Interviewer: The target is a CRISPR-associated protein of the Csx3 family: MKEDVLFELEEKEKYTILSFRMEKNLVPSALYNLSPPNVNTRKGLILNGRGPIWLYAFLVHFYHPTPFLAVYDPRVGAVVIASHVPEFRPGDVLDIYLGEG

The starting antibody Fv, numbered sequentially along each chain, is: VH: EVQLVQSGAEVKKPGSSVKVSCKASGGSSSNYAVSWVRQAPGQGLEWMGVIDHSYGTANYAQKFQGRVTITADESTSTAYMELSSLRSEDTAVYYCARNGMLGTSILALAYWGQGTLVTVSS VL: NFMLTQPHSVSESPGKTVTISCTRSSGDIGRMLVQWYQQRPGSAPTTVIYDNNKRPSGVPDRFSGSIDSSSNSASLTISGLKTEDEADYYCQSRDSSVLIGVFGGGTKLTVL

In silico complex, binder last:
């Protein structure tokens, strides 16, 4: 069975970048068996990839326990969605360029 | 090594428009953003706008909103800046510049063009 | 909208150390990354510091950058000053929410 979503981790000093891509259109039933990778839960997480809205919602929920969670938007930077640390709050922007995922 | 080569100097009359080109060559990066920066004689650097090469959406400084248009042509690796309704105050050297490595600031301008002098005189 | 304020000029003797400040008028300096550019007369700017404190390849380690949250400022420090360091220096950052850049007013460094 081929993976519907391909994940790649890049651990940095202050956060981890989780990149994802799909080679074909994804259907919602792909979530039944989706197993996103384990990440270092002591670091914040940046999601970087192109995918449907419901995949992003799933991943945000799945990784909510990380210290902070951001989503990369090339027009802005990495936008913090959730945070359990005082350094960040939802709506804060990390000034980073990841290009197109 | 990335090199940015700009179009040549131009002399314009008030009320006209100018379009400056910026062609990138060398390097291996396919993802970058191009900023436009100007410098009037004896003055400092002034940020005008940026376009993300991959996304194609531009952002402009408020001062230039409505007068500046920044575009990019991926097939020729060329960015363009067009400034309309020119006034004598628009006389300046216009630079293009682009970011460097992925993972750095979007506006960390690592490579600079040679500059294009635009003179606006009646 | 915000401004970055730099001293108009600074001077110091060869071999000494100079610090050029860059103060952000609103918003936290530490939220967005700061760049520093050097411009010699008649030349295009070149980058000496990016991402607060990193040096591009070829920039000597006597150039350093730092952030001071208490004064809401960034600093460019040049140690072991050389006559070739005489130039204009600009800091640059961005708006905290939208992709809009801002330069400081520039600082003329004279090495006497």
């Amino acid at each position: 069975m081929k993976e519907d979503v391909l994940f790649e981790l890049e651990e940095k000093e202050k956060y981890t970048i989780l990149s994802f891509r799909m080679e074909k259109n994804l259907v919602p039933s792909a979530l039944y068996n989706l197993s996103p990778p384990n990440v270092n839960t002591r670091k914040g997480l940046i999601l970087n990839g192109r995918g449907p809205i419901w995949l992003y919602a799933f991943l945000v929920h799945f990784y909510h326990p990380t210290p902070f969670l951001a989503v990369y938007d090339p027009r802005v930077g990495a936008v913090v969605i959730a945070s359990h640390v005082p350094e960040f709050r939802p709506g804060d922007v990390l000034d980073i360029y990841l290009g197109e995922g | 090594e990335v090199q940015l080569v700009q179009s040549g100097a131009e002399v314009k009359k008030p009320g006209s428009s100018v379009k400056v080109s910026c062609k990138a060559s060398g390097g291996s990066s396919s993802n970058y953003a191009v900023s436009w920066v100007r410098q009037a004689p004896g003055q400092g650097l002034e940020w005008m706008g940026v376009i993300d090469h991959s996304y194609g959406t531009a952002n402009y400084a408020q001062k230039f909103q409505g007068r500046v248009t920044i575009t990019a042509d991926e097939s020729t690796s060329t960015a363009y800046m067009e400034l309309s309704s020119l006034r004598s105050e628009d006389t300046a050297v216009y630079y293009c510049a682009r970011n460097g490595m992925l993972g750095t600031s979007i506006l960390a301008l690592a490579y600079w063009g040679q500059g294009t002098l635009v003179t606006v005189s009646s | 909208n915000f401004m970055l304020t730099q001293p108009h000029s600074v001077s110091e003797s060869p071999g000494k150390t100079v610090t050029i400040s860059c103060t952000r008028s609103s918003g936290d300096i530490g939220r967005m990354l700061v760049q520093w550019y050097q411009q010699r007369p008649g030349s295009a700017p070149t980058t000496v510091i990016y991402d607060n404190n990193k040096r591009p390849s070829g920039v000597p380690d006597r150039f350093s950058g730092s952030i001071d949250s208490s004064s809401n400022s960034a600093s460019l420090t040049i140690s072991g000053l050389k006559t070739e360091d005489e130039a204009d220096y600009y800091c640059q950052s961005r708006d905290s929410s939208v992709l809009i850049g801002v330069f400081g007013g520039g600082t003329k460094l004279t090495v006497l």

Designer: Every structure and binding outcome here is predicted by computation rather than measured.

Interviewer: How does heavy His53Thr, in CDR-H2, fare?

Designer: It ranks better than the start and becomes the running best. Neither histidine nor the smaller threonine keeps a steady contact with the target, so the contacts don't explain the gain.

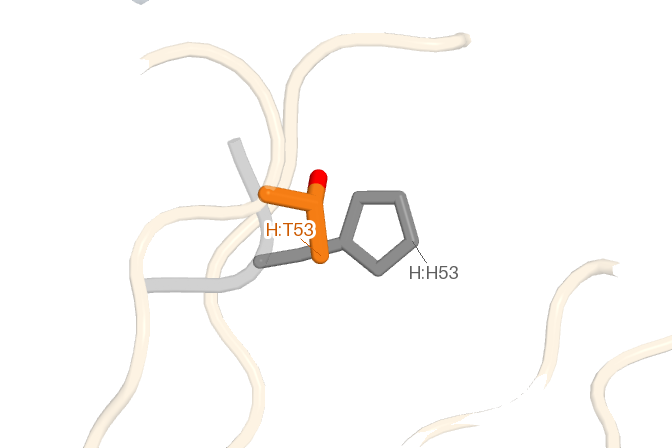
Heavy His53Thr, with the old side chain gray and the new one orange; target residues, blue in close-ups, are too distant to appear here. In every panel, a dashed line is a polar contact in that particular model; only those that persist from model to model count as bonds in the text.

Interviewer: What about light Arg31Leu, in CDR-L1?

Designer: That design ranks far worse, so arginine stays. It forms a salt bridge with target Asp92, which uncharged leucine cannot do. Losing that pairing is a plausible cause, though the edited antibody can't be placed reliably on the target.

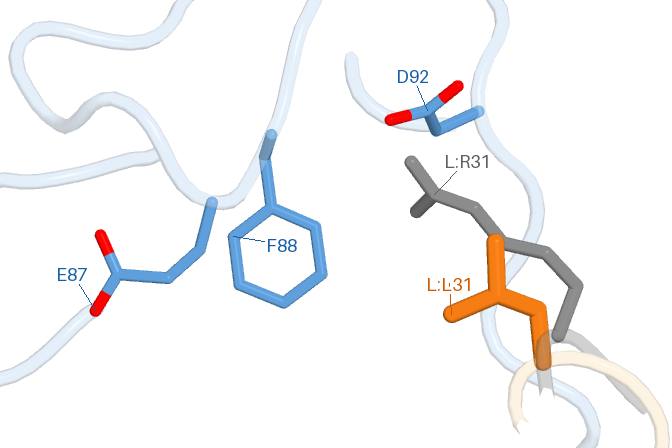
Light Arg31Leu, overlaid on the earlier pose, near target Glu87, Phe88 and Asp92.

Interviewer: And heavy Tyr32Trp/Ser105Tyr, in CDR-H1 and CDR-H3?

Designer: The pair ranks far worse and is dropped. In the running best, the backbone of heavy Tyr32 hydrogen-bonds to target Tyr97, and heavy Ser105 to target Asp95. Both replacements are bulkier and may crowd this target loop, but the new pose is uncertain and neither edit can be blamed individually.

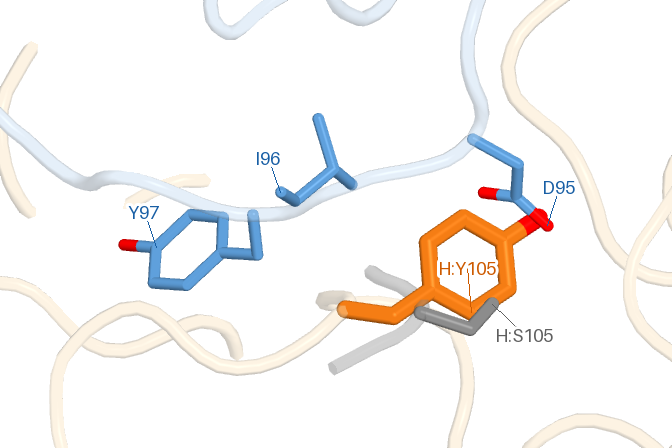
Heavy Ser105Tyr, overlaid on the earlier pose, beside target Asp95, Ile96 and Tyr97.

Interviewer: What happens with light Arg94Tyr, in CDR-L3?

Designer: It ranks far worse, leaving the running best unchanged. The arginine lies against target Asp95, forms a salt bridge with it, and hydrogen-bonds to the backbone of target Val76. Tyrosine yields no dependable pose, and I suspect the missing positive charge matters.

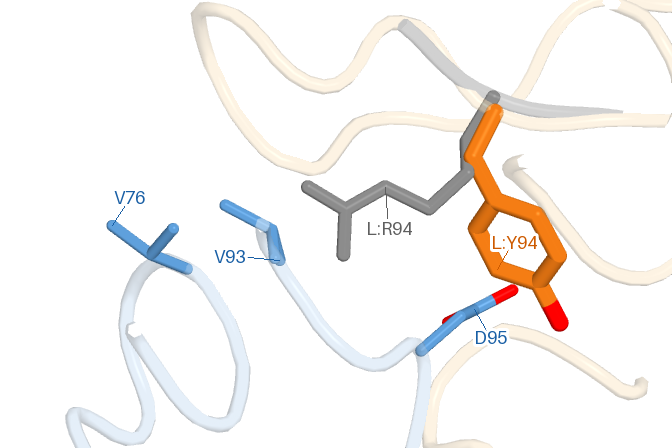
Light Arg94Tyr, overlaid on the earlier pose, with target Val76, Val93 and Asp95.

Interviewer: Where does heavy Thr57Val, in CDR-H2, land?

Designer: It ranks far better and is carried forward. Threonine rests against target Arg75, while valine, with a methyl in place of the hydroxyl, also reaches target Pro74. A nonpolar side chain probably suits that proline ring better.

Nearby, heavy Ser54 gains a hydrogen bond to the backbone of target Glu100, and heavy Tyr55 gains bonds to target Asn48 and the Gly49 backbone. Light Leu99 loses its packing against target Arg75, but CDR-H2 as a whole appears better seated.

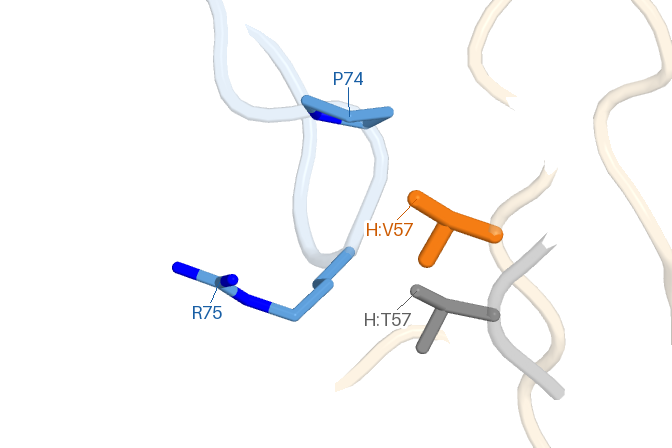
Heavy Thr57Val beside target Pro74 and Arg75.

Interviewer: How about heavy Ala33Tyr/light Leu33Tyr, in CDR-H1 and CDR-L1?

Designer: Together they rank far worse, and neither is kept. Heavy Ala33 sits against target Tyr97, while light Leu33 touches target Asp95 and bonds to it through its own backbone. There may be too little room for an aromatic ring at one site or both, but the prediction settles on no trustworthy arrangement.

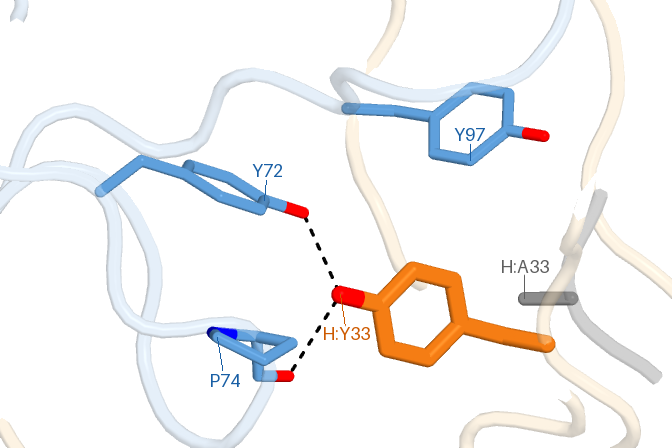
Heavy Ala33Tyr among target Tyr72, Pro74 and Tyr97.

Interviewer: What does heavy Tyr55Gln do in CDR-H2?

Designer: The design ranks far worse, so tyrosine remains. Heavy Tyr55 hydrogen-bonds to target Asn48 and the Gly49 backbone, and its own backbone bonds to target Arg50. It also nestles among target Arg50, Tyr72, Pro74, Gly99 and Glu100.

Glutamine only lies against target Pro74 and Arg75. Heavy Ser54 also loses its bond to target Glu100, although the heavy Asn31 backbone gains one to target Tyr97. This site seems to need a broad ring with a polar tip, and glutamine offers only the polarity.

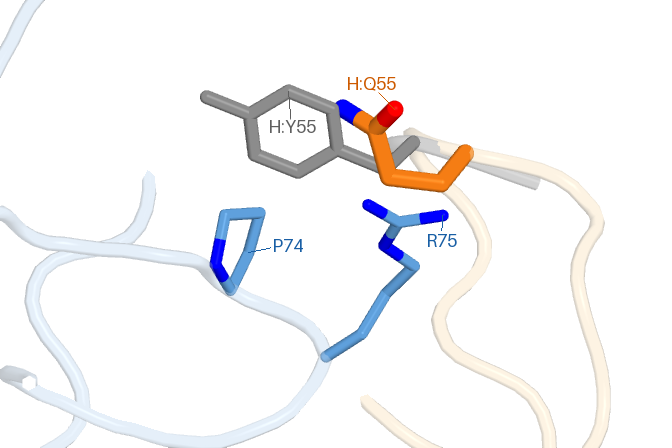
Heavy Tyr55Gln near target Pro74 and Arg75, with the old binder overlaid on the new pose.

Interviewer: And heavy Met101Gly, in CDR-H3?

Designer: This one ranks better and takes over as the running best. Methionine has no stable target contact, and glycine just grazes target Tyr97. Light Leu99 regains target Arg75, while heavy Asn99 stops touching target Tyr97. Target Asp95 loses its packing with light Met32 and its bond to the light Leu33 backbone. Those trades don't clearly explain the gain; glycine may let the loop adopt a more comfortable shape.

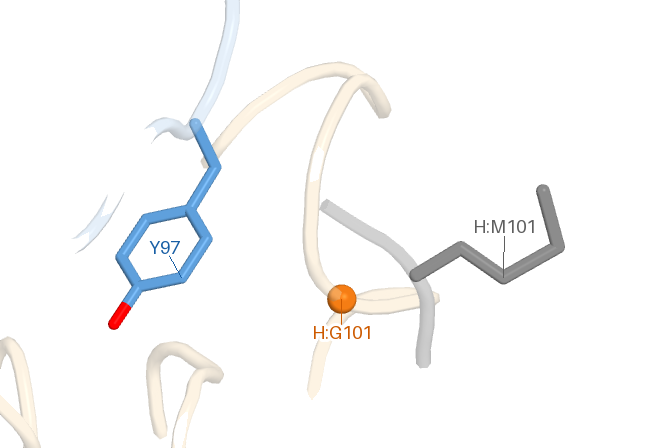
Heavy Met101Gly near target Tyr97.

Interviewer: What comes of heavy Leu102Thr/light Leu33Ser, in CDR-H3 and CDR-L1?

Designer: The combination ranks better, and both edits are kept. Heavy Leu102 contacts target Tyr97 and Leu98, whereas threonine retains only Leu98. Light Leu33 has no steady contact by now, and serine brushes target Asp95. Light Met32 again rests against that aspartate, while light Leu99 loses a backbone-to-backbone bond with target Arg75. Small polar residues may suit these edges better than leucine, but the credit can't be divided.

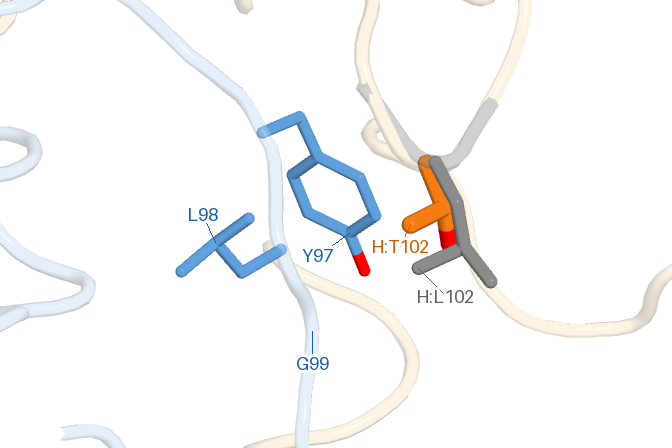
Heavy Leu102Thr alongside target Tyr97, Leu98 and Gly99.

Interviewer: How does heavy Asn31Ile, in CDR-H1, compare?

Designer: It ranks about the same and isn't adopted. Asparagine only skims target Tyr97 and Glu100, and isoleucine makes no lasting contact. Heavy Tyr32 and Asn99 gain packing against target Tyr97, while heavy Thr102 loses target Leu98. The position looks peripheral.

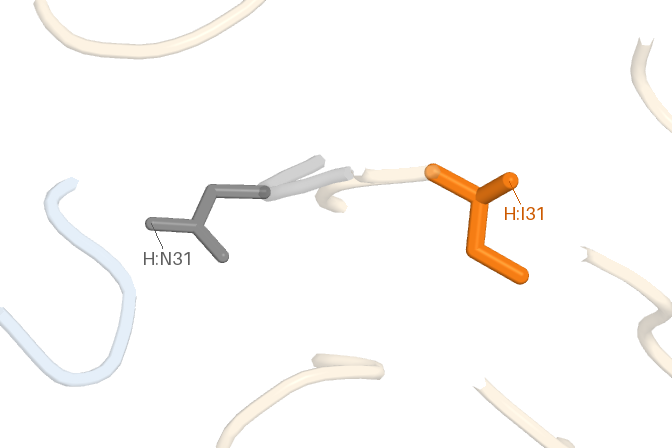
Heavy Asn31Ile, with the old binder overlaid on the new pose and no target residue near enough to draw.

Interviewer: And heavy Ala33Tyr/Ser54Asn, in CDR-H1 and CDR-H2?

Designer: That design ranks far worse and is set aside. The new tyrosine keeps alanine's contact with target Tyr97, adds packing against Pro74, and hydrogen-bonds to target Tyr72 and the Pro74 backbone. Heavy Asn31 and Asn99 also gain contacts with target Tyr97.

However, heavy Tyr32 and Asp52 lose their hydrogen bonds to that residue, Asp52 loses its packing there too, and the new asparagine gives up serine's hold on target Glu100. The added contacts apparently don't repay the displaced ones. Both designs containing heavy Ala33Tyr fare badly, though neither isolates it.

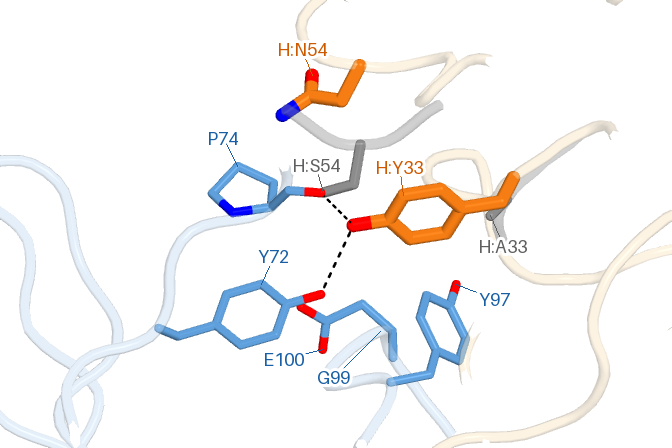
Heavy Ala33Tyr/Ser54Asn with target Tyr72, Pro74, Tyr97, Gly99 and Glu100.

Interviewer: What about heavy Thr102Glu, in CDR-H3?

Designer: The ranking is essentially unchanged, and threonine stays. Glutamate gives up the contact with target Leu98 and brings its negative charge near target Glu10. Like charges repel, so the lack of a clear penalty suggests an exposed spot where water screens them.

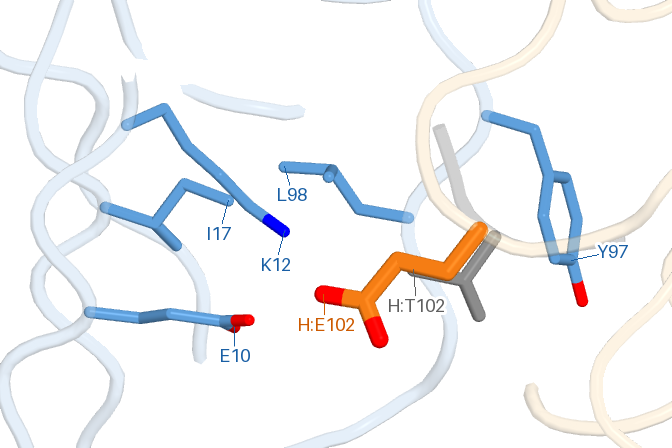
Heavy Thr102Glu with target Glu10, Lys12, Ile17, Tyr97 and Leu98.

Interviewer: And heavy Thr102Ile?

Designer: It ranks about level with the running best, which keeps threonine. Isoleucine touches target Tyr97 as well as Leu98, much as leucine does, without apparent benefit. Polar, acidic and nonpolar side chains all seem acceptable here.

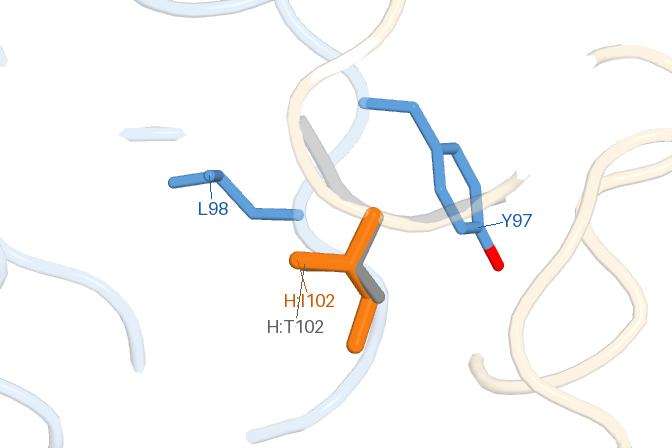
Heavy Thr102Ile beside target Tyr97 and Leu98.

Interviewer: How does heavy Thr53Leu, in CDR-H2, do?

Designer: It ranks much the same and isn't carried forward. Either side chain makes only glancing contact with target Tyr97, though heavy Ile106 picks up packing against target Asp95. With so little interface at this position, there may be little to distinguish threonine from leucine.

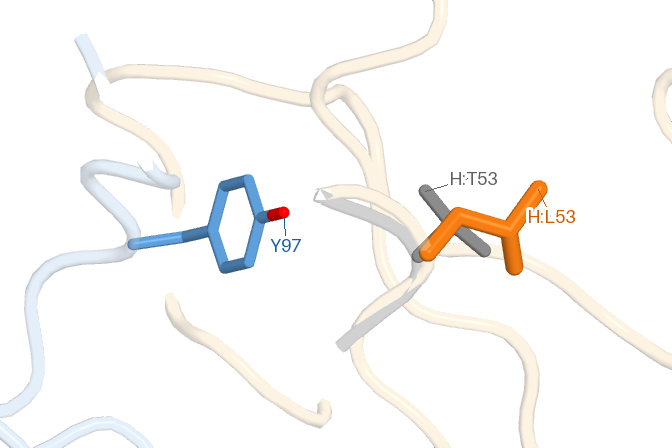
Heavy Thr53Leu near target Tyr97.

Interviewer: What follows from heavy Asp52Glu/Ser54Arg, in the same loop?

Designer: The design ranks far worse, and both edits are discarded. Aspartate hydrogen-bonds to target Tyr97; the longer glutamate bonds to target Tyr72 instead, while still lying against Pro74 and Tyr97. Arginine touches target Glu100 but lacks serine's bond to its backbone, and heavy Tyr55 loses its bond to target Gly49. Longer side chains may upset the loop's spacing, though this pair alone can't show each edit's share.

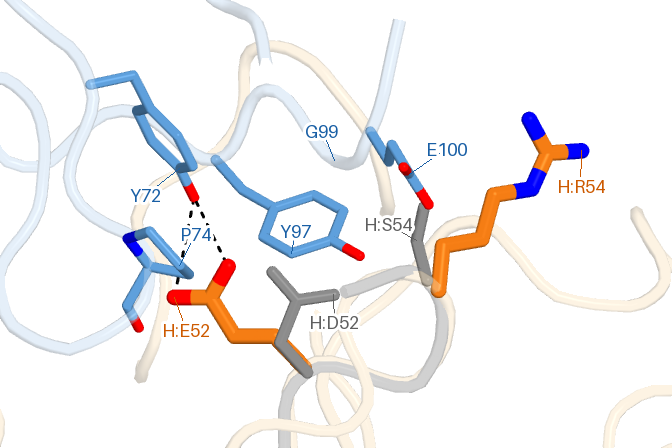
Heavy Asp52Glu/Ser54Arg among target Tyr72, Pro74, Tyr97, Gly99 and Glu100.

Interviewer: How does light Arg94Tyr fare on the current running best?

Designer: Again it ranks far worse, and arginine is retained. This time there is a pose to interpret. Tyrosine preserves the bond to the target Val76 backbone and the packing against Asp95, but the salt bridge is gone. Light Ser33 gains a hydrogen bond to target Asp95, light Ser96 meets target Val93, and light Leu99 shifts from target Arg75 to Val76. I infer that these neutral contacts can't replace the charge pairing.

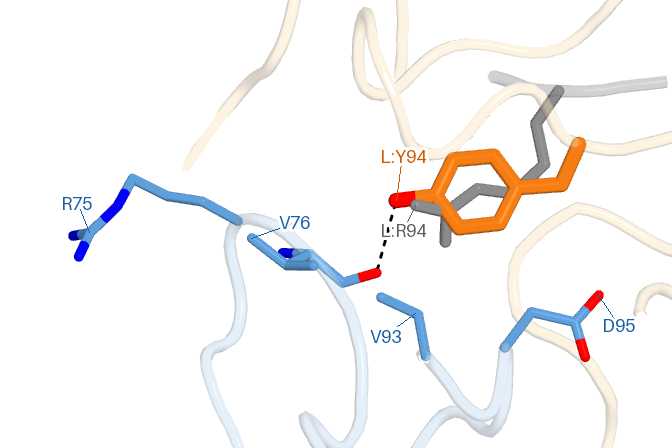
Light Arg94Tyr with target Arg75, Val76, Val93 and Asp95.

Interviewer: And heavy Ser54Arg by itself?

Designer: It ranks worse, so serine stays. Arginine scarcely reaches target Glu100 and loses the bond to its backbone. Neighbouring heavy Tyr55 also loses its hydrogen bonds to target Asn48, Gly49 and Arg50, suggesting that the small serine helps position it. The drop is smaller than with heavy Asp52Glu included, so that edit probably adds harm in the pair.

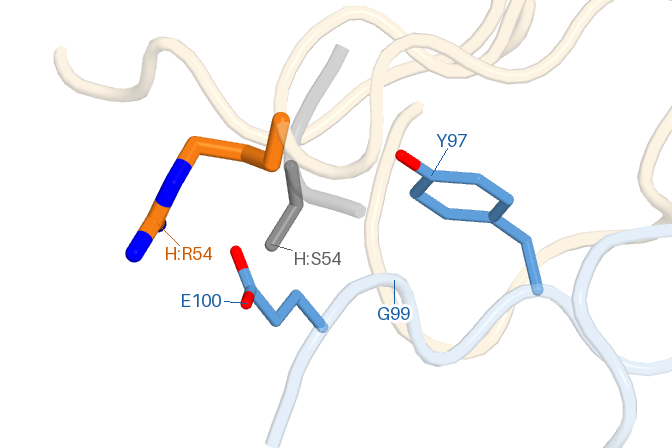
Heavy Ser54Arg near target Tyr97, Gly99 and Glu100.

Interviewer: Which design is best overall?

Designer: The one carrying heavy His53Thr/Thr57Val/Met101Gly/Leu102Thr and light Leu33Ser. It ranks far better than the start, and its interface is predicted with confidence.

Its sequence is: VH: EVQLVQSGAEVKKPGSSVKVSCKASGGSSSNYAVSWVRQAPGQGLEWMGVIDTSYGVANYAQKFQGRVTITADESTSTAYMELSSLRSEDTAVYYCARNGGTGTSILALAYWGQGTLVTVSS VL: NFMLTQPHSVSESPGKTVTISCTRSSGDIGRMSVQWYQQRPGSAPTTVIYDNNKRPSGVPDRFSGSIDSSSNSASLTISGLKTEDEADYYCQSRDSSVLIGVFGGGTKLTVL

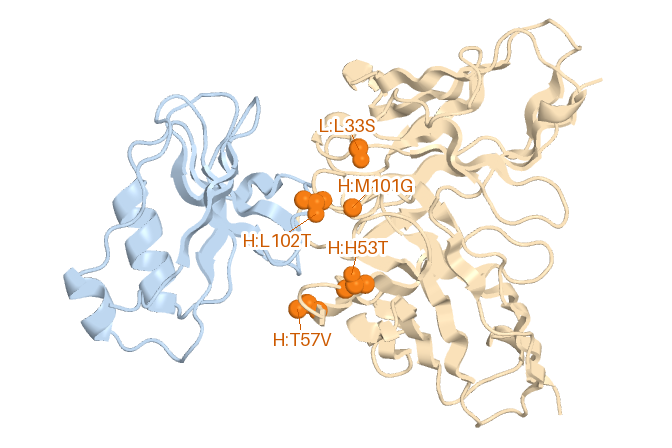
The final complex, with the target pale blue, the binder pale orange and side chains that differ from the start as orange spheres.

Interviewer: So what does this target want from a binder?

Designer: The predictions favor a closely fitted CDR-H2. That means tyrosine at heavy 55 for both packing and hydrogen bonds, a small serine at heavy 54 for the target Glu100 backbone, and nonpolar valine at heavy 57 against target Pro74 and Arg75. The short aspartate at heavy 52 probably suits target Tyr97, which is also held by the backbones of heavy Tyr32, Gly103 and Thr104 and flanked by heavy Ala33 and Ile106.

On the light chain, they favor positive charge, with Arg31 facing target Asp92 and Arg94 facing target Asp95. Elsewhere, they prefer glycine to methionine at heavy 101 and threonine to histidine at heavy 53, where leucine also serves. Heavy 31 and 102 appear tolerant.

They argue against removing either arginine's charge, losing the ring at heavy 55 or enlarging heavy 54. Added bulk at heavy 32, 33, 52 and 105 or light 33 also looks risky, though that evidence comes only from paired edits.